# Shaping a nanobody against an Xre-like antitoxin domain

A surface that mixes hydrocarbon with charge poses a chemical problem: a binder must cover the oily side chains without stranding polar groups that give up their water. Such a site lies on the antitoxin Xre-like helix-turn-helix domain-containing protein from Leisingera sp., where helices run beside a polar loop.

Target sequence: MTVDEDELRAIMGAVQRLFALWQLTDEQSAVLLGVTEKTWVRFRSGDHDGPIAADIWKRAANLLSIHASLQVLIGKPQCLKWIHRPNSAPMFAGQSALNTMIDGGLPAIERVKEYLQAELAQ

Starting nanobody: QVQLQESGGGLVQAGGSLRLSCTASGRTLSIKFMGWFRQAPGKEREFVATVSSSGSSTDYADSVKGRFTISRDNAKNTVYLQMNSLKPEDTAVYYCAAPLGAGSRGEDSFDYWGQGTQVTVSS

Predicted structure:
Amino acid sequence: MTVDEDELRAIMGAVQRLFALWQLTDEQSAVLLGVTEKTWVRFRSGDHDGPIAADIWKRAANLLSIHASLQVLIGKPQCLKWIHRPNSAPMFAGQSALNTMIDGGLPAIERVKEYLQAELAQ
Amino acid sequence: QVQLQESGGGLVQAGGSLRLSCTASGRTLSIKFMGWFRQAPGKEREFVATVSSSGSSTDYADSVKGRFTISRDNAKNTVYLQMNSLKPEDTAVYYCAAPLGAGSRGEDSFDYWGQGTQVTVSS
Repeated sequence: MTVDEDELRAIMGAVQRLFALWQLTDEQSAVLLGVTEKTWVRFRSGDHDGPIAADIWKRAANLLSIHASLQVLIGKPQCLKWIHRPNSAPMFAGQSALNTMIDGGLPAIERVKEYLQAELAQ
Repeated sequence: QVQLQESGGGLVQAGGSLRLSCTASGRTLSIKFMGWFRQAPGKEREFVATVSSSGSSTDYADSVKGRFTISRDNAKNTVYLQMNSLKPEDTAVYYCAAPLGAGSRGEDSFDYWGQGTQVTVSS
């Protein structure tokens, strides 16, 4: 599947709004997307040009999927709090989902997405 | 989503008893733990009790141990809080809560909340 330039722009714009809703710092946002903080700031301001690496795309798509799942499972406003709160499920071991994803990168982001998809399927 | 509805609150004299009920509706298969919290006027909301989905694992705040018993009826998607030997300091709004997935004592680990039911214990 190829991602056209307009879809690219839409996805990254949605991620920027999501990170604002999650009240992430620029540092947290950068780590979560797998970019430098400088790159994130340029991206957020619209100054970034050029191709976007596949890893960044996968992270963005998975994070948007996580948010969509939380909206269905929990609803507003609690859906915005879930990624911050401590979570005793084995994969989180008392950390927040946010910190789990920051520490574990794309594989952890994928695991969080899959965790929520399993809850949706029940 | 999950909706939680409490009932059974009211006015009772010190030393008396009340039983609170909390009924869950919606996507209830995803609820693994349910619990009770309470908030007295001017105070932070505090943990009271939790019960696992099987009913076999319970946890209680020290202030209520021996007086309160949490239980559940999974056929009715209902959790109960039997409150005995009530004291004026038990006066509070009692909230039913459930996490998405695993839970703990911290109110921050709970994602679904009821509207609350008032319990008033007169001296």

All structures and binding effects here are predicted by computer, not measured at the bench. Numbering runs sequentially along each chain rather than following an antibody scheme.

The target's helices present Leu73, Ile74, Trp82, Glu119 and Leu120, and its loop runs from Arg85 through Ala89. The nanobody meets them mainly with CDR3, helped by CDR1 and its N-terminus. Every swap is in the nanobody, and each mutant is compared with the template, the best design so far.

## CDR3 and the target loop

The first mutant combines R27I, A102F and G103S. In CDR1, Arg27 rests on target Leu120 and hydrogen-bonds to its backbone. In CDR3, Ala102 lies against target Ser88 and Ala89, and the Gly103 backbone bonds to that serine. The mutant scores far below the template, with no reliable binding geometry. Crowding at the loop and loss of the arginine's bond are both plausible causes.

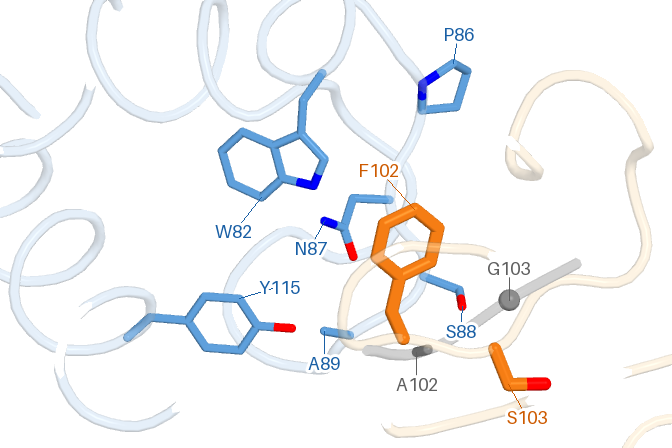
A102F and G103S near target Trp82, Ser88 and Ala89, with old side chains gray, new ones orange and target residues blue. Only one of the repeated predictions is pictured each time, with dashes for its possible hydrogen bonds; some don't hold up in repeat predictions, and the text doesn't count them.

G101D, A102I and S109E all fall in CDR3. Gly101 grazes target Tyr115, Ala102 meets the loop, and the Ser109 backbone hydrogen-bonds to target Arg85. The predicted effect is strongly negative. No trustworthy complex emerges, so contacts cannot identify the cause.

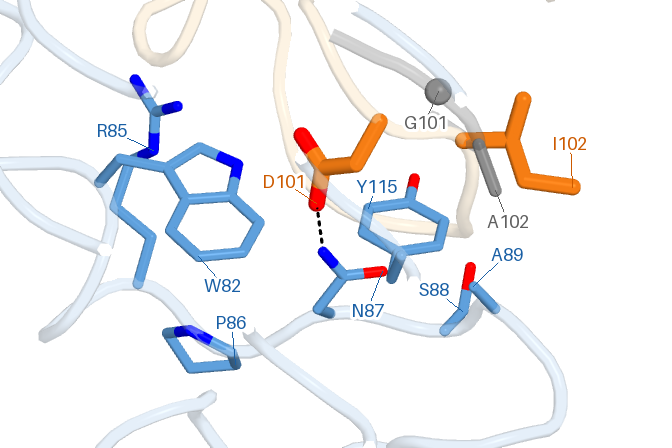
A102I and G101D beside target Arg85 to Ala89 and Tyr115.

A102D puts a charge on the methyl group facing the loop, while D111H replaces an aspartate that touches target Ile74 and forms a salt bridge with Arg85. This pair scores far lower, and its placement is uncertain. Histidine, usually neutral, would probably be a poor partner for the arginine.

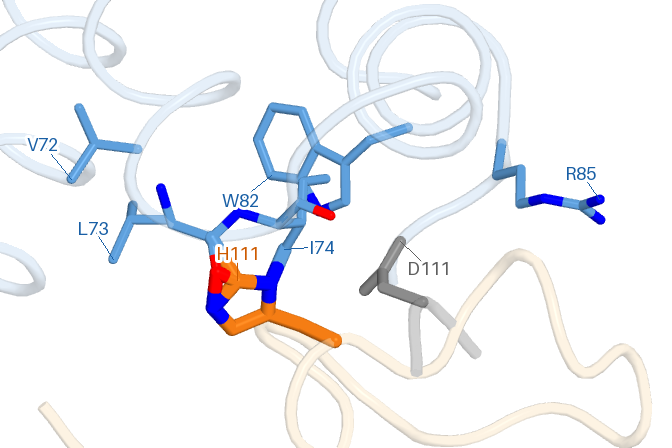
D111H near target Ile74, Trp82 and Arg85.

L100M comes with G101D and S109E. Nanobody Leu100 nestles among target Leu73, Ile74, Trp82 and Glu119, its backbone bonded to Arg85; Gly101 and Ser109 lie by Tyr115 and Arg85 as before. The predicted effect is large and negative, again without a dependable structure. Aspartate may deny the backbone a turn that glycine allows.

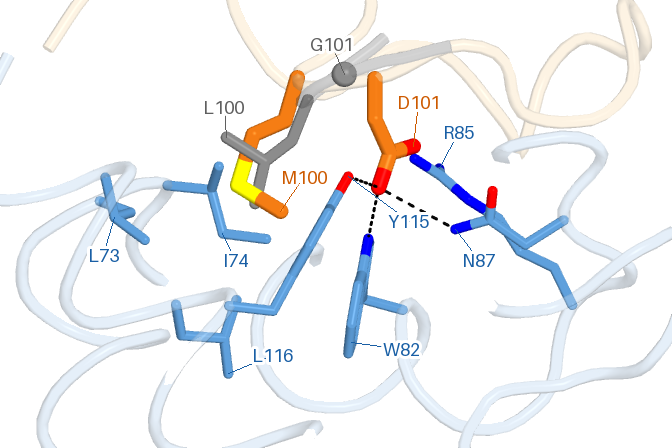
L100M and G101D among target Leu73, Ile74, Trp82 and Tyr115.

Next, S109E is paired with F110Y. Ser109 holds target Arg85 through its backbone, and Phe110 has no lasting contact. The mutant scores far above the template and replaces it. Glu109 keeps the backbone bond, adds a salt bridge to Arg85, lies along target Pro86 through Ser88, and hydrogen-bonds to Ser88's side chain and backbone. Nanobody Leu100 gains a backbone bond to target Trp82 and Asp108 meets Pro86, although Gly103 releases Ser88.

Glutamate's reach and charge probably explain the gain, though Tyr110, still without steady contact, could help indirectly. The earlier S109E mutants presumably suffered from their other swaps.

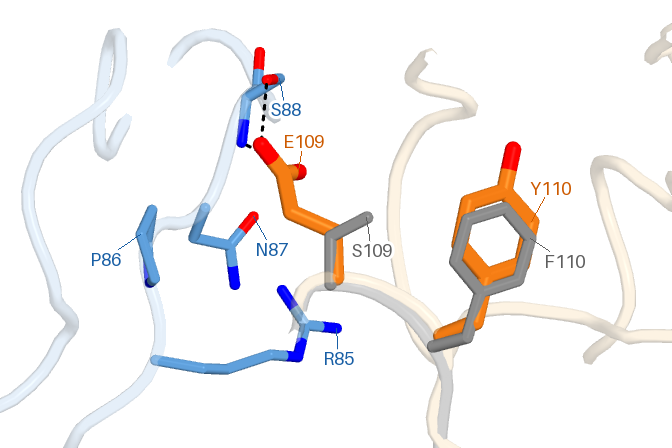
S109E and F110Y with target Arg85, Pro86, Asn87 and Ser88.

## The helical face and its borders

On this new template, S30T alters a CDR1 serine that skims target Glu119 and Gln122, and A102I enlarges the alanine against Ser88 and Ala89. The score falls far below the template's. Thr30 makes only glancing contacts, Ile102 merely brushes target Ser88, Ala89 and Pro90, and Leu100 loses its bond to Trp82. Isoleucine may be too bulky to settle against the loop.

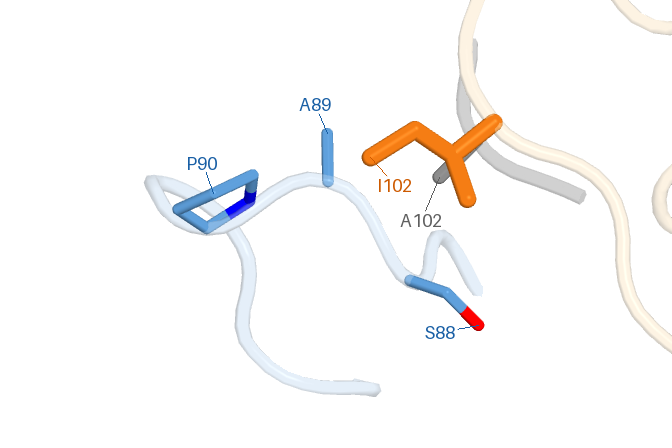
A102I beside target Ser88, Ala89 and Pro90.

L100M and A102I together change the leucine seated on the helices and the alanine at the loop. Their predicted effect is strongly negative. Met100 reaches target Leu116 but gives up Glu119 and the backbone bonds to Trp82 and Arg85. Ile102 again sits loosely, and Arg27 stops packing against target Leu120. Hydrophobic character without the matching shape seems insufficient.

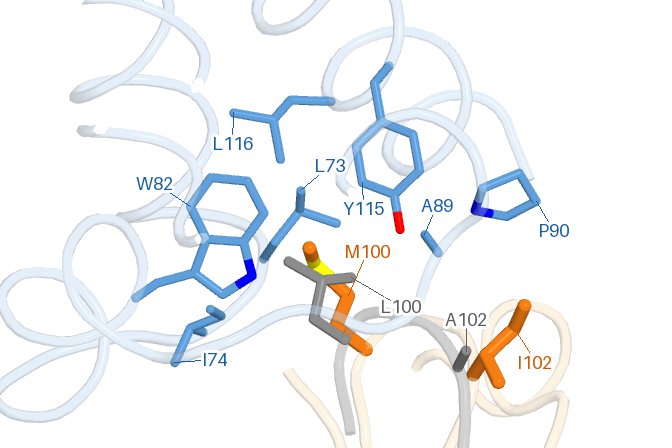
L100M and A102I with target Leu73, Ile74, Trp82, Ala89 and Leu116.

L100F and E109F place aromatic rings where leucine meets the helices and glutamate holds target Arg85 and Ser88. The mutant scores far below the template and yields no credible arrangement. Phenylalanine cannot reproduce the carboxylate's bonds and may crowd position 100.

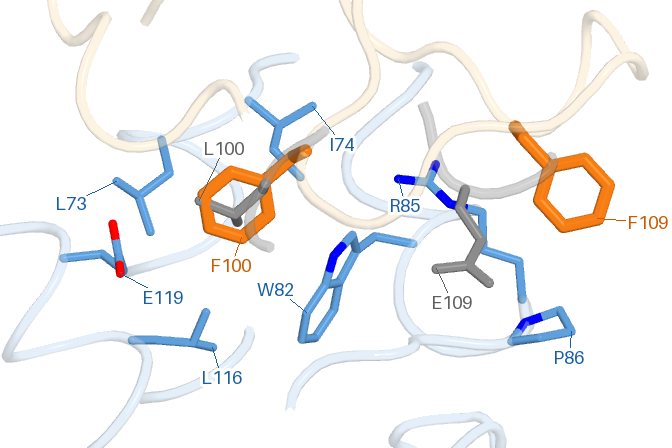
L100F and E109F near target Leu73, Trp82, Arg85 and Pro86.

L29P changes a CDR1 leucine touching target Gln122, and D111E lengthens the acid next to Ile74 and Arg85. The predicted effect is negative. Pro29 retains its contact, and Glu111 keeps both partners while adding target Trp82. However, nanobody Gln1 loses its backbone bond to target Val72 and its contact with Gly75, and Leu100 loses its bond to Trp82. Either swap may shift the surrounding backbone.

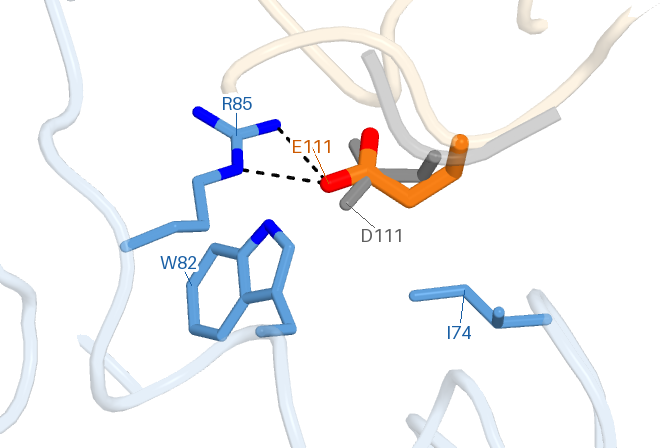
D111E beside target Ile74, Trp82 and Arg85.

## The acidic stretch of CDR3

D108E extends the aspartate on target Pro86, while E109G removes the side chain bonded to Arg85 and Ser88. This mutant scores far lower. Glu108 still meets Pro86 and Gly103 regains its bond to Ser88, but Gly109 only grazes Arg85 and Pro86. The missing glutamate is the likeliest cause.

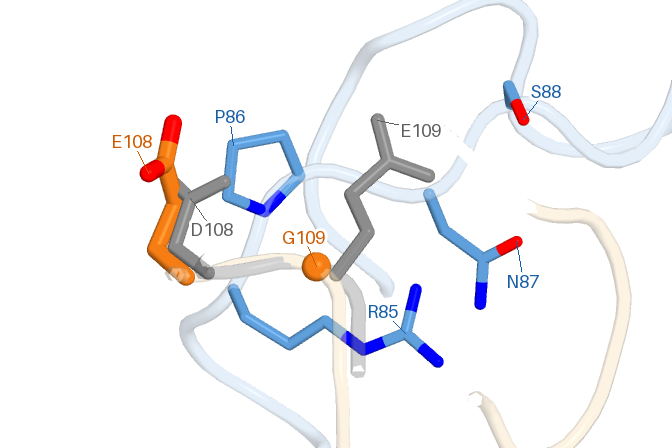
E109G and D108E along target Arg85 to Ser88.

## CDR1 and CDR3 together

S30T, L100M and G101D alter the light touch on target Glu119 and Gln122, the leucine on the helices, and the glycine by Tyr115. The predicted effect is strongly negative. As with every G101D mutant, no convincing complex forms, though that swap is never tested alone.

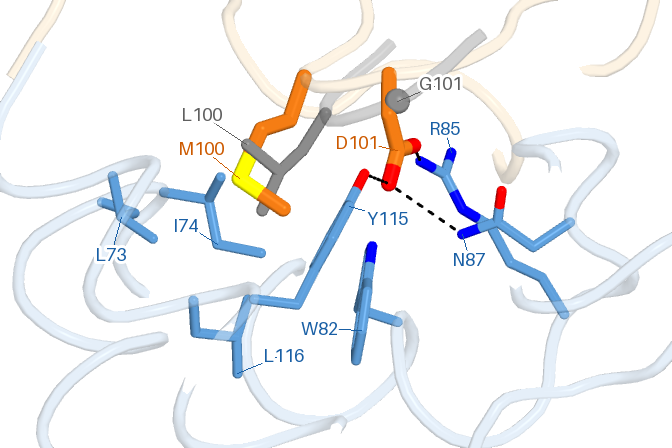
L100M and G101D near target Leu73, Trp82, Tyr115 and Leu116.

R27Y replaces the arginine on target Leu120, and L100E the leucine against Leu73, Ile74, Trp82 and Glu119. The pair scores far below the template, with its position unresolved. A carboxylate at 100 would probably be costly to bury, especially near the target's own glutamate.

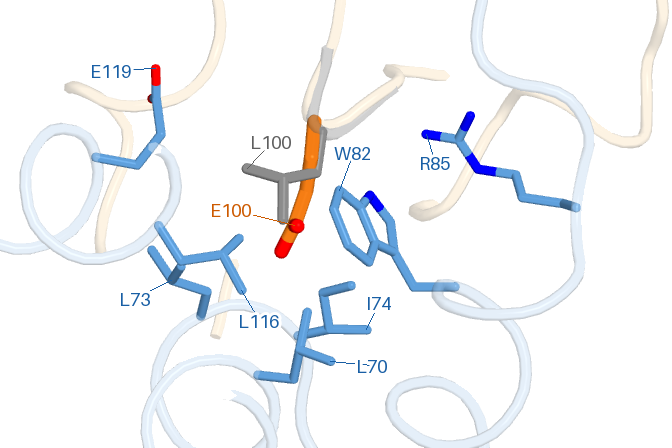
L100E laid onto the template's pose, among target Leu73, Ile74, Trp82 and Glu119.

S30T, A102V and G106D change the serine skimming target Glu119, the alanine on Ser88 and Ala89, and a CDR3 glycine without persistent contact. The predicted effect is positive, and this mutant becomes the template. Thr30 now packs against Glu119, Val102 stays snug on the loop, and Asp106 lightly touches target Pro86. No swap is isolated, but valine appears to fit where isoleucine, one carbon larger, does not.

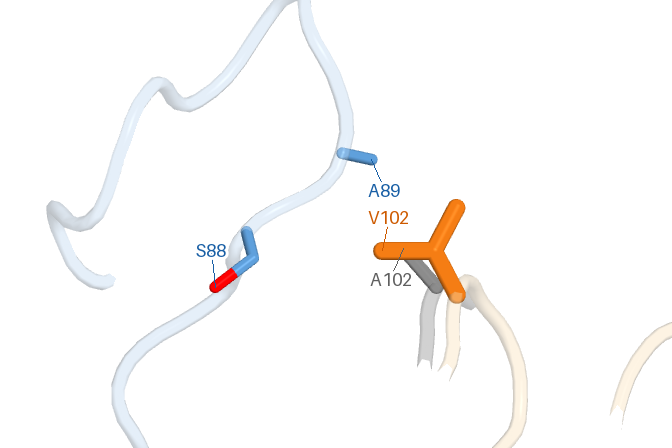
A102V against target Ser88 and Ala89.

R27I, V102W and D108W replace residues lying, respectively, on target Val72 and Leu120, on Ser88 and Ala89, and on Pro86. The mutant scores far below the new template and cannot be placed reliably. Tryptophan's bulk may obstruct the loop, and isoleucine cannot supply arginine's side-chain hydrogen bond.

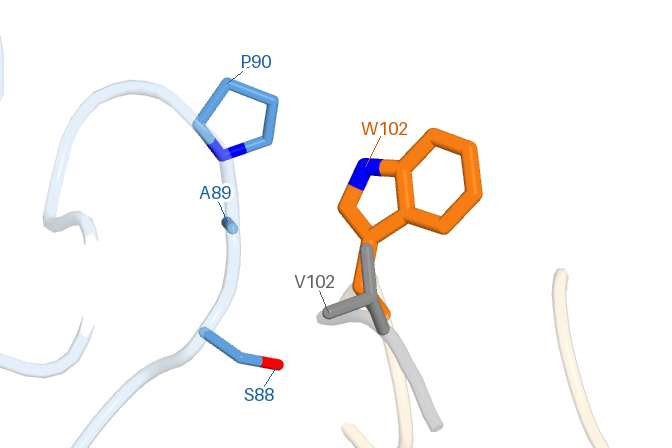
V102W beside target Ser88, Ala89 and Pro90.

T30S, V102G and E109L alter the contacts with target Glu119, with Ser88 and Ala89, and with Arg85 through Ser88. The predicted effect is large and negative. Ser30 still meets Glu119, and backbone bonds appear from Ser30, Gly102 and Gly103 to target Gln122, Asn87 and Ser88, respectively. Leu109 stays on Arg85 but lacks the salt bridge and the bonds to Ser88, Gly102 loses valine's packing, and Gln1 lets go of target Val72, Ile74 and Gly75. The new backbone bonds apparently cannot repay these losses.

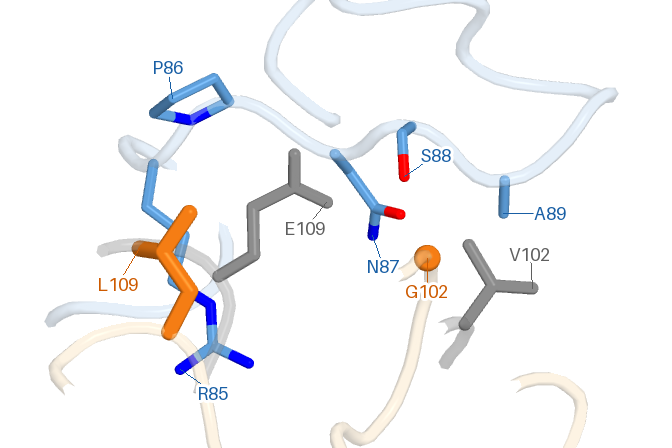
E109L and V102G along target Arg85 to Ala89.

## What the target asks of a binder

The best design carries S30T, A102V, G106D, S109E and F110Y. It scores far above the start, and its interface is modelled with confidence.

Final nanobody: QVQLQESGGGLVQAGGSLRLSCTASGRTLTIKFMGWFRQAPGKEREFVATVSSSGSSTDYADSVKGRFTISRDNAKNTVYLQMNSLKPEDTAVYYCAAPLGVGSRDEDEYDYWGQGTQVTVSS

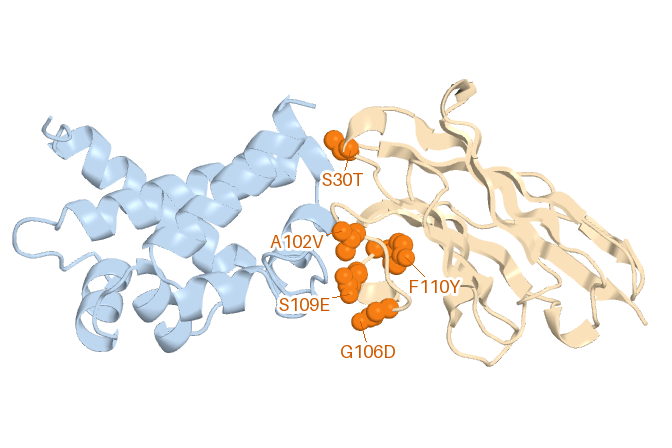
The final complex, target pale blue and nanobody pale orange, with side chains that differ from the start as orange spheres.

The predictions favor leucine at nanobody position 100 against target Leu73, Ile74 and Trp82, with Tyr112 also covering Leu73 and Ile74. They favor Glu109 and Asp111 around target Arg85, the glutamate also bonding to Ser88, and a compact hydrophobic residue, valine or alanine, at 102. At the edges, the best design holds target Val72 and Leu120 with Arg27, Glu119 with Thr30 and a Lys32 salt bridge, and the Val72 and Leu73 backbone with Gln1.

The predictions disfavor replacing Leu100 or Arg27, removing the acid at 109 or 111, putting aspartate at 101, and placing bulk, charge or glycine at 102. Because every mutant combines swaps, each of these preferences remains an inference.